# Side-chain chemistry at a nanobody interface with β-galactosidase

A protein surface that mixes hydrocarbon and charge poses a chemical problem: a binder must cover the nonpolar side chains while accommodating ionic groups that are costly to strip of water. The site considered here, on the C-terminal domain of a Streptomyces β-galactosidase, is such a surface, formed by β-strands and neighbouring loops. The binder is a 117-residue nanobody.

Target sequence: EAGVAAGRTAPAGVEVAVRRGADADYVFVIDHTGQGAEVPVAAGSVELLSGKPADGTVTVAPGEVAVVREPRGQ

Starting nanobody: QVQLQESGGGLVQAGGSLRLSCKASGITHNIPIFTWYRQAPGKERELVALIKGGGKPNTVDSVKGRFTISRDNVQNTVYLEMNNLKPEDTAVYYCNADVFQTGLEYWGQGTQVTVSS

Predicted starting complex, target first:
């Protein structure tokens, strides 16, 4: 259940893992490159650590992690 | 086998503080991320804070400025310092260790935090 491959492609050195919740997907993005990354995410998403909207993309600071809540359904 | 044990929960009045601990044992490889989750009655389990080895601590917006996560890699212990607690923080708090992409994920048994007004 947890750890099933995400339905998205990540740049080299950027790890993306999806954890499914009841009404949303939780997308963990880990930058191993040290240069930061942008990763596509669904419209209506929120990055939980900053509280900021993540409509279309989420930005991860160099060597850091982001966690995006993607609402399921609409 | 990896085991996570939470402690430090309890009953506290609004405005009070608690420090939760999560002791990890049986670790056979580096755990890249430790996370605290919480689950209030009738609600889904939600992320509260996480910390990556060598990275900065992170907390979700609703607890920012009030909760701080830290880890002690020598003692294999993760802490959640909770200040200015509010009744809406009442929940069972769970420690999680996640080794992304390998399928290895570990959960503690949970510790109850109850904040009364």
């Amino acid at each position: 259940e947890a750890g099933v491959a995400a339905g998205r492609t990540a740049p080299a050195g950027v790890e993306v893992a999806v954890r499914r919740g009841a009404d949303a997907d939780y997308v963990f993005v880990i930058d191993h490159t040290g240069q930061g990354a942008e990763v596509p995410v669904a419209a209506g998403s929120v990055e939980l650590l900053s509280g900021k909207p993540a409509d279309g993309t989420v930005t991860v600071a160099p060597g850091e992690v982001a966690v995006v809540r993607e609402p399921r359904g609409q | 086998q990896v085991q996570l044990q939470e402690s430090g929960g309890g009953l506290v009045q609004a405005g009070g503080s608690l420090r939760l601990s999560c002791k990890a044992s049986g670790i056979t490889h580096n755990i890249p991320i430790f996370t605290w989750y919480r689950q209030a009655p009738g609600k889904e389990r939600e992320l509260v804070a996480l910390i990556k080895g060598g990275g900065k601590p992170n907390t979700v917006d609703s607890v920012k400025g009030r909760f701080t996560i830290s880890r002690d890699n020598v003692q294999n212990t993760v802490y959640l310092e909770m200040n200015n607690l509010k009744p809406e923080d009442t929940a069972v708090y769970y420690c999680n260790a996640d080794v992304f992409q390998t399928g290895l994920e570990y959960w503690g048994q949970g510790t109850q935090v109850t904040v009364s007004s």

All structures, and all judgements of whether a change strengthens, weakens or maintains binding, come from computation rather than experiment. Residues are numbered sequentially along each chain, not by an antibody scheme.

In the starting model, framework L47 and CDR2 L50 meet the target's F28, L48, L49 and V65. In CDR3, F100 lies across the target's E15, A17, F28 and I30, and D98 forms a salt bridge with the target's R19. Each mutant is built on, and compared with, the best design so far, called the working design. Every change is in the nanobody, and changes made together cannot be credited individually.

## 1. Positions 50, 58 and 98

With L50→F, N58→S and D98→T, predicted affinity is lower, and the starting nanobody remains the working design. No reliable binding mode emerges, so only the old contacts offer guidance. L50 and N58 both rest against the target's L49, where one side chain now grows and the other shrinks, and threonine cannot reproduce the salt bridge to the target's R19.

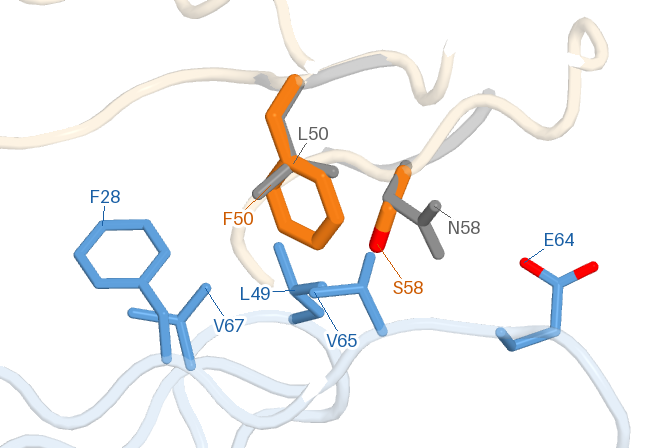
L50→F and N58→S are superimposed on the earlier pose near the target's F28, L49 and V65, with old side chains gray, new ones orange and target residues blue. Here and below, any dashes link polar atoms that lie close in one sampled model; the text counts only contacts that most of the models share.

## 2. Positions 32 and 98

The mutant carrying P32→T and D98→M is predicted to bind better and becomes the working design. M98 gives up the salt bridge but lies against the target's R19 and F28. Methionine plausibly suits both the arginine's hydrocarbon stem and the aromatic ring, without a charge to desolvate. In CDR1, T32 grazes the target's E15 and I30, where proline made no lasting contact, and L47 now reaches the target's V67.

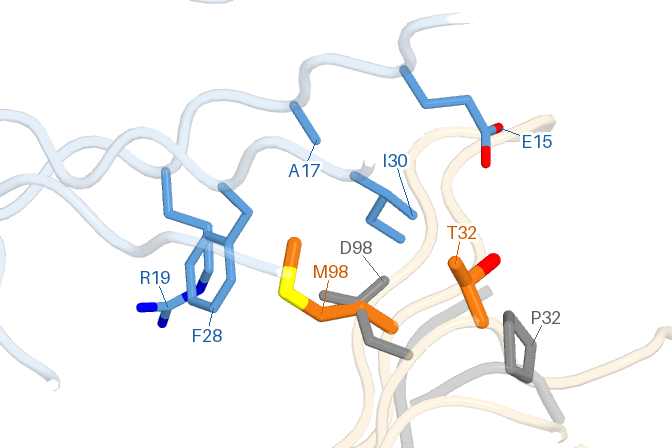
D98→M and P32→T are shown with the target's E15, R19, F28 and I30.

## 3. Positions 56 and 100

K56→E with F100→N lowers predicted affinity, and neither is kept. Reversing the charge at CDR2 position 56 abolishes a salt bridge to the target's E64. The small, polar N100 only brushes the target's E15, giving up the ring's contacts with A17, F28 and I30. M98 also loses the target's R19. Lost charge pairing and lost nonpolar burial could both contribute.

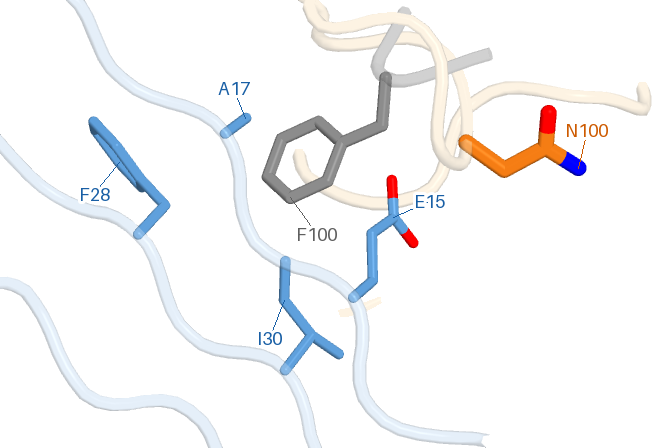
F100→N is shown beside the target's E15, A17, F28 and I30.

## 4. Positions 32, 50 and 100

Combining T32→L, L50→V and F100→L gives a much lower predicted affinity, and the mutant is set aside. The nanobody shifts on the target. L32 contacts the target's I30, but the shorter V50 loses V65, and L100 leaves the phenylalanine's site for the target's H32. All the new side chains are nonpolar, which suggests that hydrophobicity is insufficient without the appropriate shape.

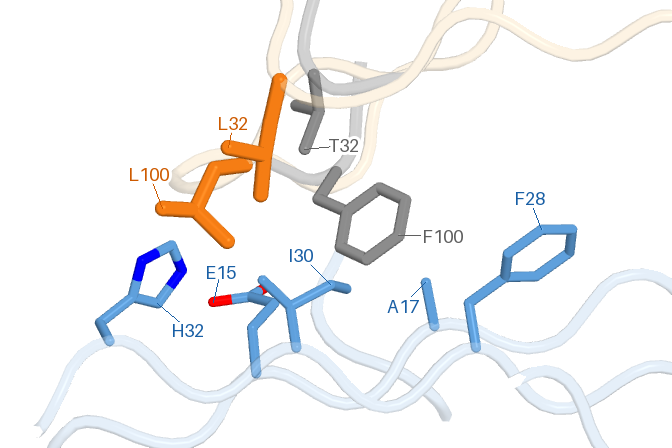
F100→L and T32→L are shown with the target's E15, F28, I30 and H32.

## 5. Positions 35, 58 and 100

A mutant with T35→I, N58→F and F100→A is predicted to bind far worse and is dropped. It cannot be placed with confidence. Alanine removes the ring that covers the target's A17, F28 and I30, a likely cost. The other changes add bulk where T35 skims the target's F28 and N58 meets its L49.

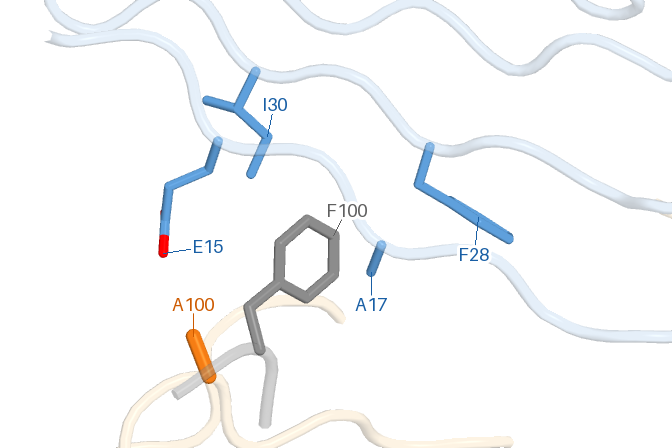
F100→A is overlaid on the earlier pose, by the target's E15, A17, F28 and I30.

## 6. Positions 32, 33 and 100

For T32→N, I33→R and F100→L, predicted affinity falls sharply, leaving the working design unchanged. Again the complex has no dependable model. I33 and F100 both contact the target's I30 in the working design, so this mutant probably disturbs that nonpolar patch twice, by introducing a charge and by removing a ring.

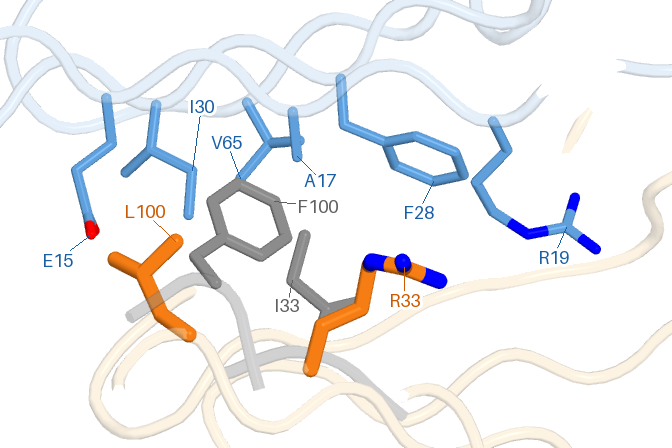
F100→L and I33→R are placed on the earlier pose near the target's E15, F28, I30 and V65.

## 7. Positions 52, 103 and 104

K52→T, G103→N and L104→V together raise predicted affinity, and all are carried forward. The long K52 lay against the target's I30 and V65, which T52 touches only lightly. Removing a charge from beside these nonpolar residues may help. In CDR3, N103 grazes the target's V18 and V104 stays clear of the target. L47 gains the target's L49, but these modest differences leave the cause uncertain.

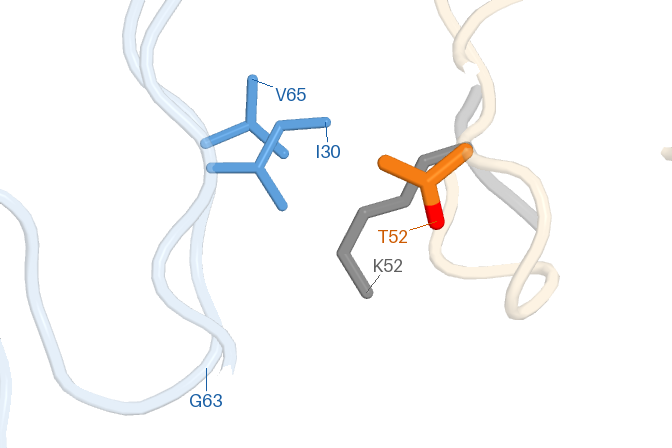
K52→T is shown with the target's I30, G63 and V65.

## 8. Positions 100 and 103

The pair F100→V and N103→T is predicted to bind worse and is not retained. V100 keeps the target's E15 and A17 but loses V16, F28 and I30, apparently being too short to span the strands. T103 picks up the target's A17, while L47 loses its L49.

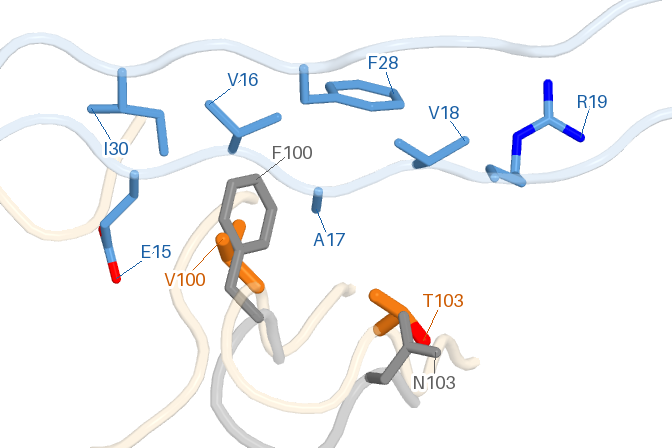
F100→V and N103→T are shown with the target's E15, A17, V18, F28 and I30.

## 9. Positions 52 and 103

After T52→I and N103→W, predicted affinity is much lower, so the working design stands. W103 settles on the target's E15, A17, F28 and I30, the surface that F100 covers in the working design. The nanobody shifts, and L47 and L50 both lose the target's L49. L50 also loses the target's V65, which I52 merely brushes. The indole appears to win its contacts at the expense of existing ones.

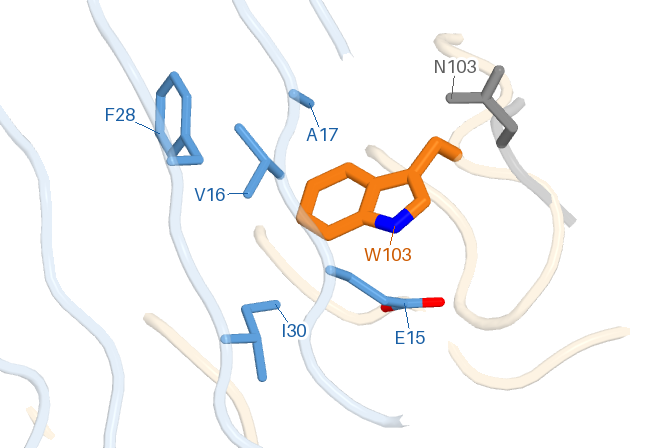
N103→W is shown by the target's E15, A17, F28 and I30, with the old binder superimposed on the new pose.

## 10. Positions 56 and 98

Introducing K56→N and M98→Y yields a mutant predicted to bind much worse, and it is discarded. N56 trades the salt bridge with the target's E64 for a hydrogen bond to the backbone of G63. Y98 meets the target's A17 instead of R19 and F28, perhaps because a rigid ring cannot follow methionine's path. The disturbance spreads: F100 loses the target's F28, and L47 and L50 lose its L49.

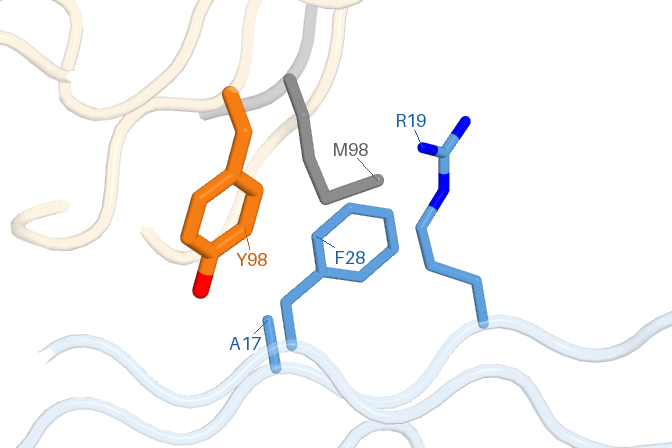
M98→Y is shown with the target's A17, R19 and F28.

## 11. Positions 32, 103 and 105

T32→P, N103→L and E105→D produce a large drop in predicted affinity, and none is adopted. The nanobody takes a different pose, with L103 against the target's E15, A17 and I30. As with tryptophan, a large hydrophobe here may compete for the F100 site. The restored proline makes no persistent contact, and the shorter D105 keeps CDR3's salt bridge to the target's R19 but loses glutamate's close packing against it.

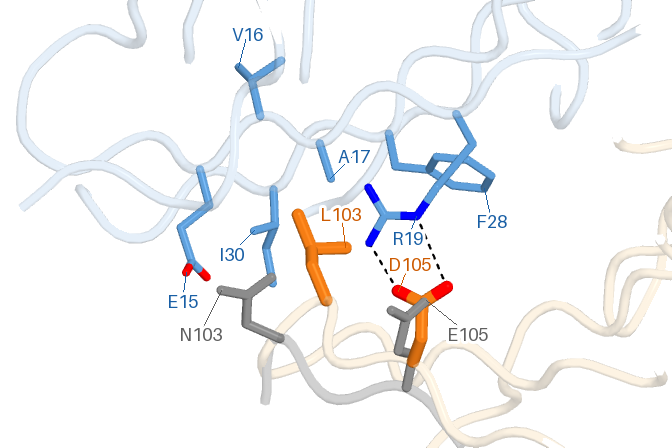
N103→L and E105→D are shown near the target's E15, A17, R19 and I30, with the old binder fitted onto the new pose.

## 12. Positions 58 and 105

Predicted affinity for N58→T with E105→G is lower, and the working design is retained. T58 still meets the target's L49. Glycine, however, removes both the salt bridge and the packing against the target's R19, the more evident loss. New contacts from N103 and W107 to the target's V4 and E1, respectively, apparently do not compensate.

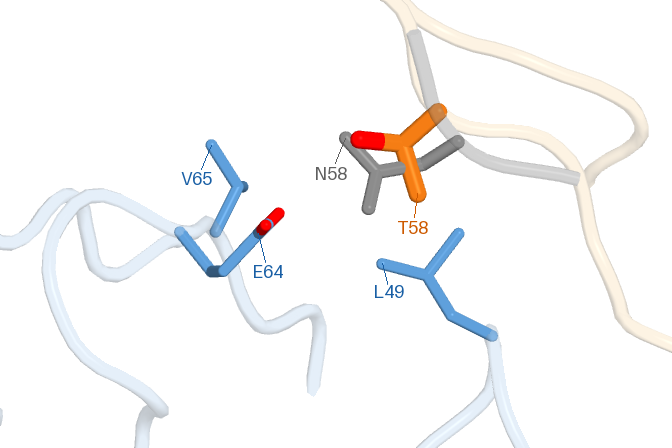
N58→T is shown with the target's L49, E64 and V65.

## 13. Positions 32 and 103

The changes T32→V and N103→A lower predicted affinity greatly and are rejected. Both remove polar groups at the rim of the interface. V32 loses threonine's light touch on the target's E15 and I30, A103 still grazes its V18, and L47 loses its L49. Such small differences do not explain so large an effect.

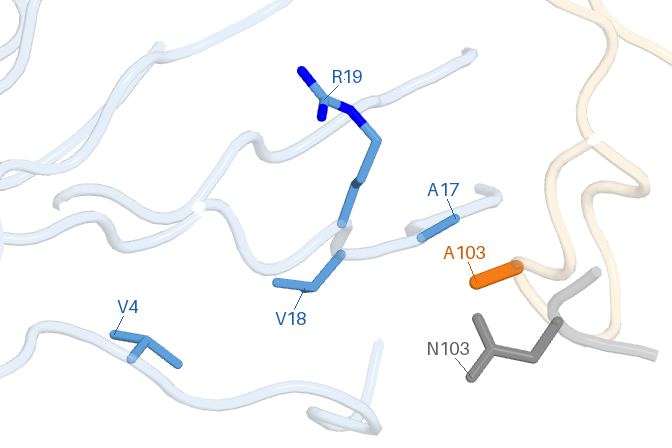
N103→A is shown with the target's V4, A17, V18 and R19.

## 14. Positions 32, 100 and 105

With T32→R, F100→Y and E105→Q, the nanobody is predicted to bind far worse, and the changes go no further. Y100 abandons the phenylalanine's site for the target's H32, which R32 also skims. The neutral Q105 no longer holds the target's R19. Tyrosine's hydroxyl may be hard to bury on the nonpolar patch, though the accompanying charge changes could equally drive the rearrangement.

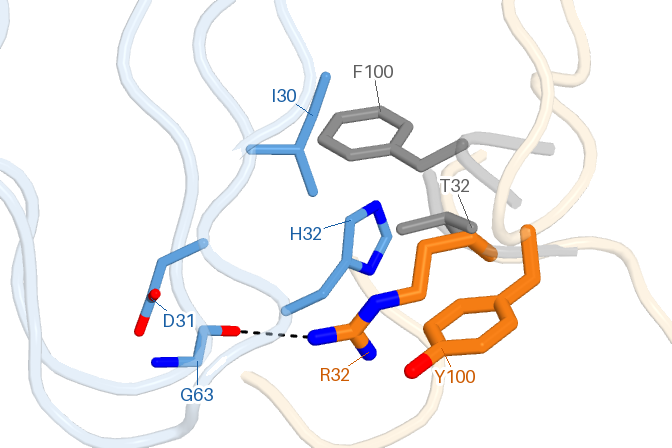
F100→Y and T32→R are shown near the target's I30, D31 and H32, with the old binder overlaid on the new pose.

## 15. Positions 50 and 104

The mutant with L50→M and V104→I has lower predicted affinity and is not taken forward. M50 keeps the target's L49 and V65 and adds F28 and V67, while I104, like valine, stays off the target. The contacts do not account for the decline, although ordering a flexible methionine may cost more than its added reach returns.

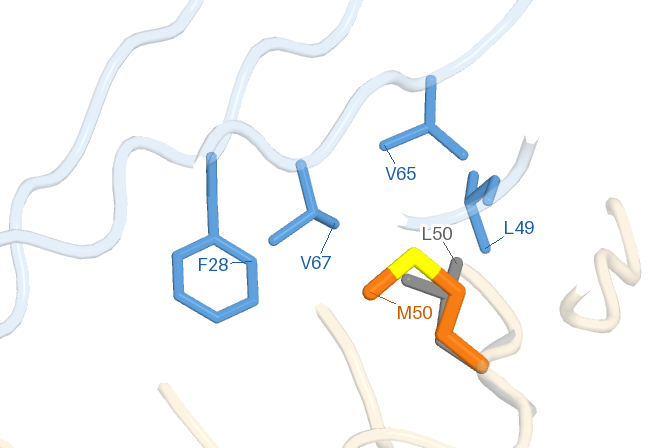
L50→M is shown among the target's F28, L49, V65 and V67.

## 16. Positions 32 and 100

T32→D together with F100→M is predicted to bind worse, so neither is incorporated. M100 reaches all of the ring's target partners, E15, V16, A17, F28 and I30, but D32 brings a negative charge close to that same E15. Repulsion is a plausible cause, although methionine may also fit less snugly than a flat ring. L47 again loses the target's L49.

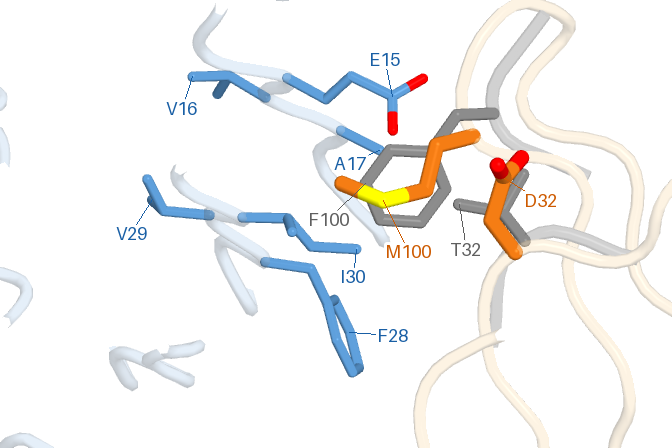
F100→M and T32→D are shown with the target's E15, A17, F28 and I30.

## 17. Positions 33, 50 and 56

Making I33→V, L50→F and K56→F leaves predicted affinity far lower and the working design in place. No trustworthy arrangement is found. Valine shortens a side chain that meets the target's F28 and I30, F50 may crowd its L49 and V65, and F56 cannot form the salt bridge to its E64.

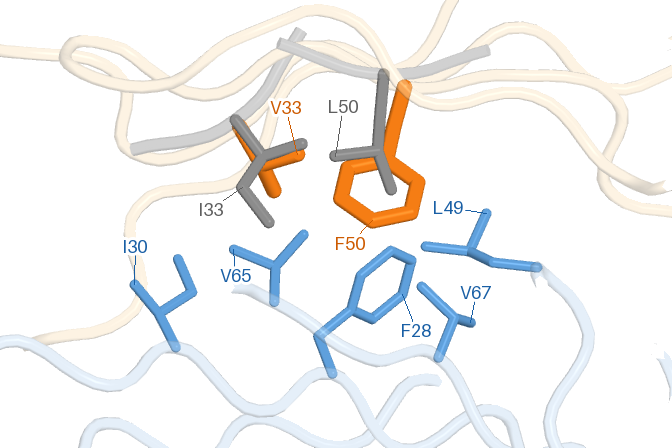
L50→F and I33→V are set on the earlier pose near the target's F28, I30, L49 and V65.

## 18. Positions 28, 56 and 57

The combination T28→V, K56→V and P57→A has higher predicted affinity and becomes the working design. V56 forfeits the salt bridge but rests against the target's E64 and V65. A compact hydrophobe may fit here in a way that glutamate, asparagine and phenylalanine do not. Neither V28 in CDR1 nor A57 in CDR2 contacts the target steadily, though either could act through loop conformation.

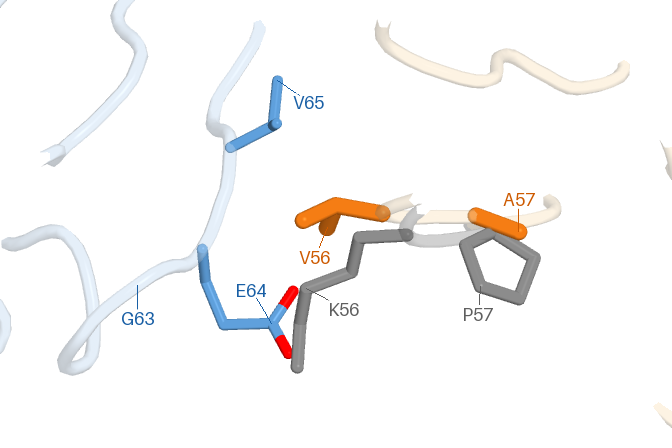
K56→V and P57→A are shown beside the target's G63, E64 and V65.

## What the target asks of a binder

Mutant 18 is the best design overall. It carries T28→V, P32→T, K52→T, K56→V, P57→A, D98→M, G103→N and L104→V, and is predicted to bind far better than the starting nanobody, with moderate confidence in the modelled interface.

Final nanobody: QVQLQESGGGLVQAGGSLRLSCKASGIVHNITIFTWYRQAPGKERELVALITGGGVANTVDSVKGRFTISRDNVQNTVYLEMNNLKPEDTAVYYCNAMVFQTNVEYWGQGTQVTVSS

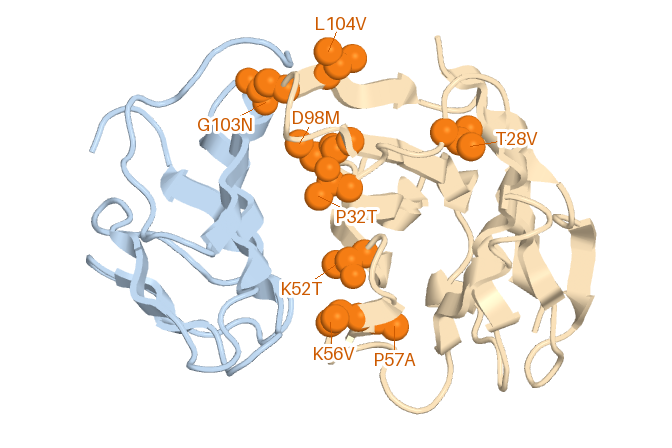
The final complex is shown with the target pale blue, the nanobody pale orange and the side chains that differ from the start as orange spheres.

The predictions favor nonpolar side chains of well-matched shape on two adjoining patches. On the first, F100 spans the target's E15, V16, A17, F28 and I30, with the flexible M98 also against F28. Every mutant replacing F100 has lower predicted affinity, though always alongside other changes. On the second, L47, L50, V56 and V60 cover the target's L48, L49, V65 and V67, with leucine preferred at 50 and a compact hydrophobe at 56.

Polar residues serve the margins. N58 hydrogen-bonds to the target's E64, the backbone of D61 bonds to that of the target's L49, and glutamate is favored at 105, against the target's R19. The salt bridges from positions 56 and 98, by contrast, appear dispensable.

The predictions also favor threonine at 32 and 52 and asparagine at 103, all small and polar. They argue against large hydrophobes at 103, aromatic rings at 50, 56 and 98, a charge at 33, and an acidic side chain close to the target's E15.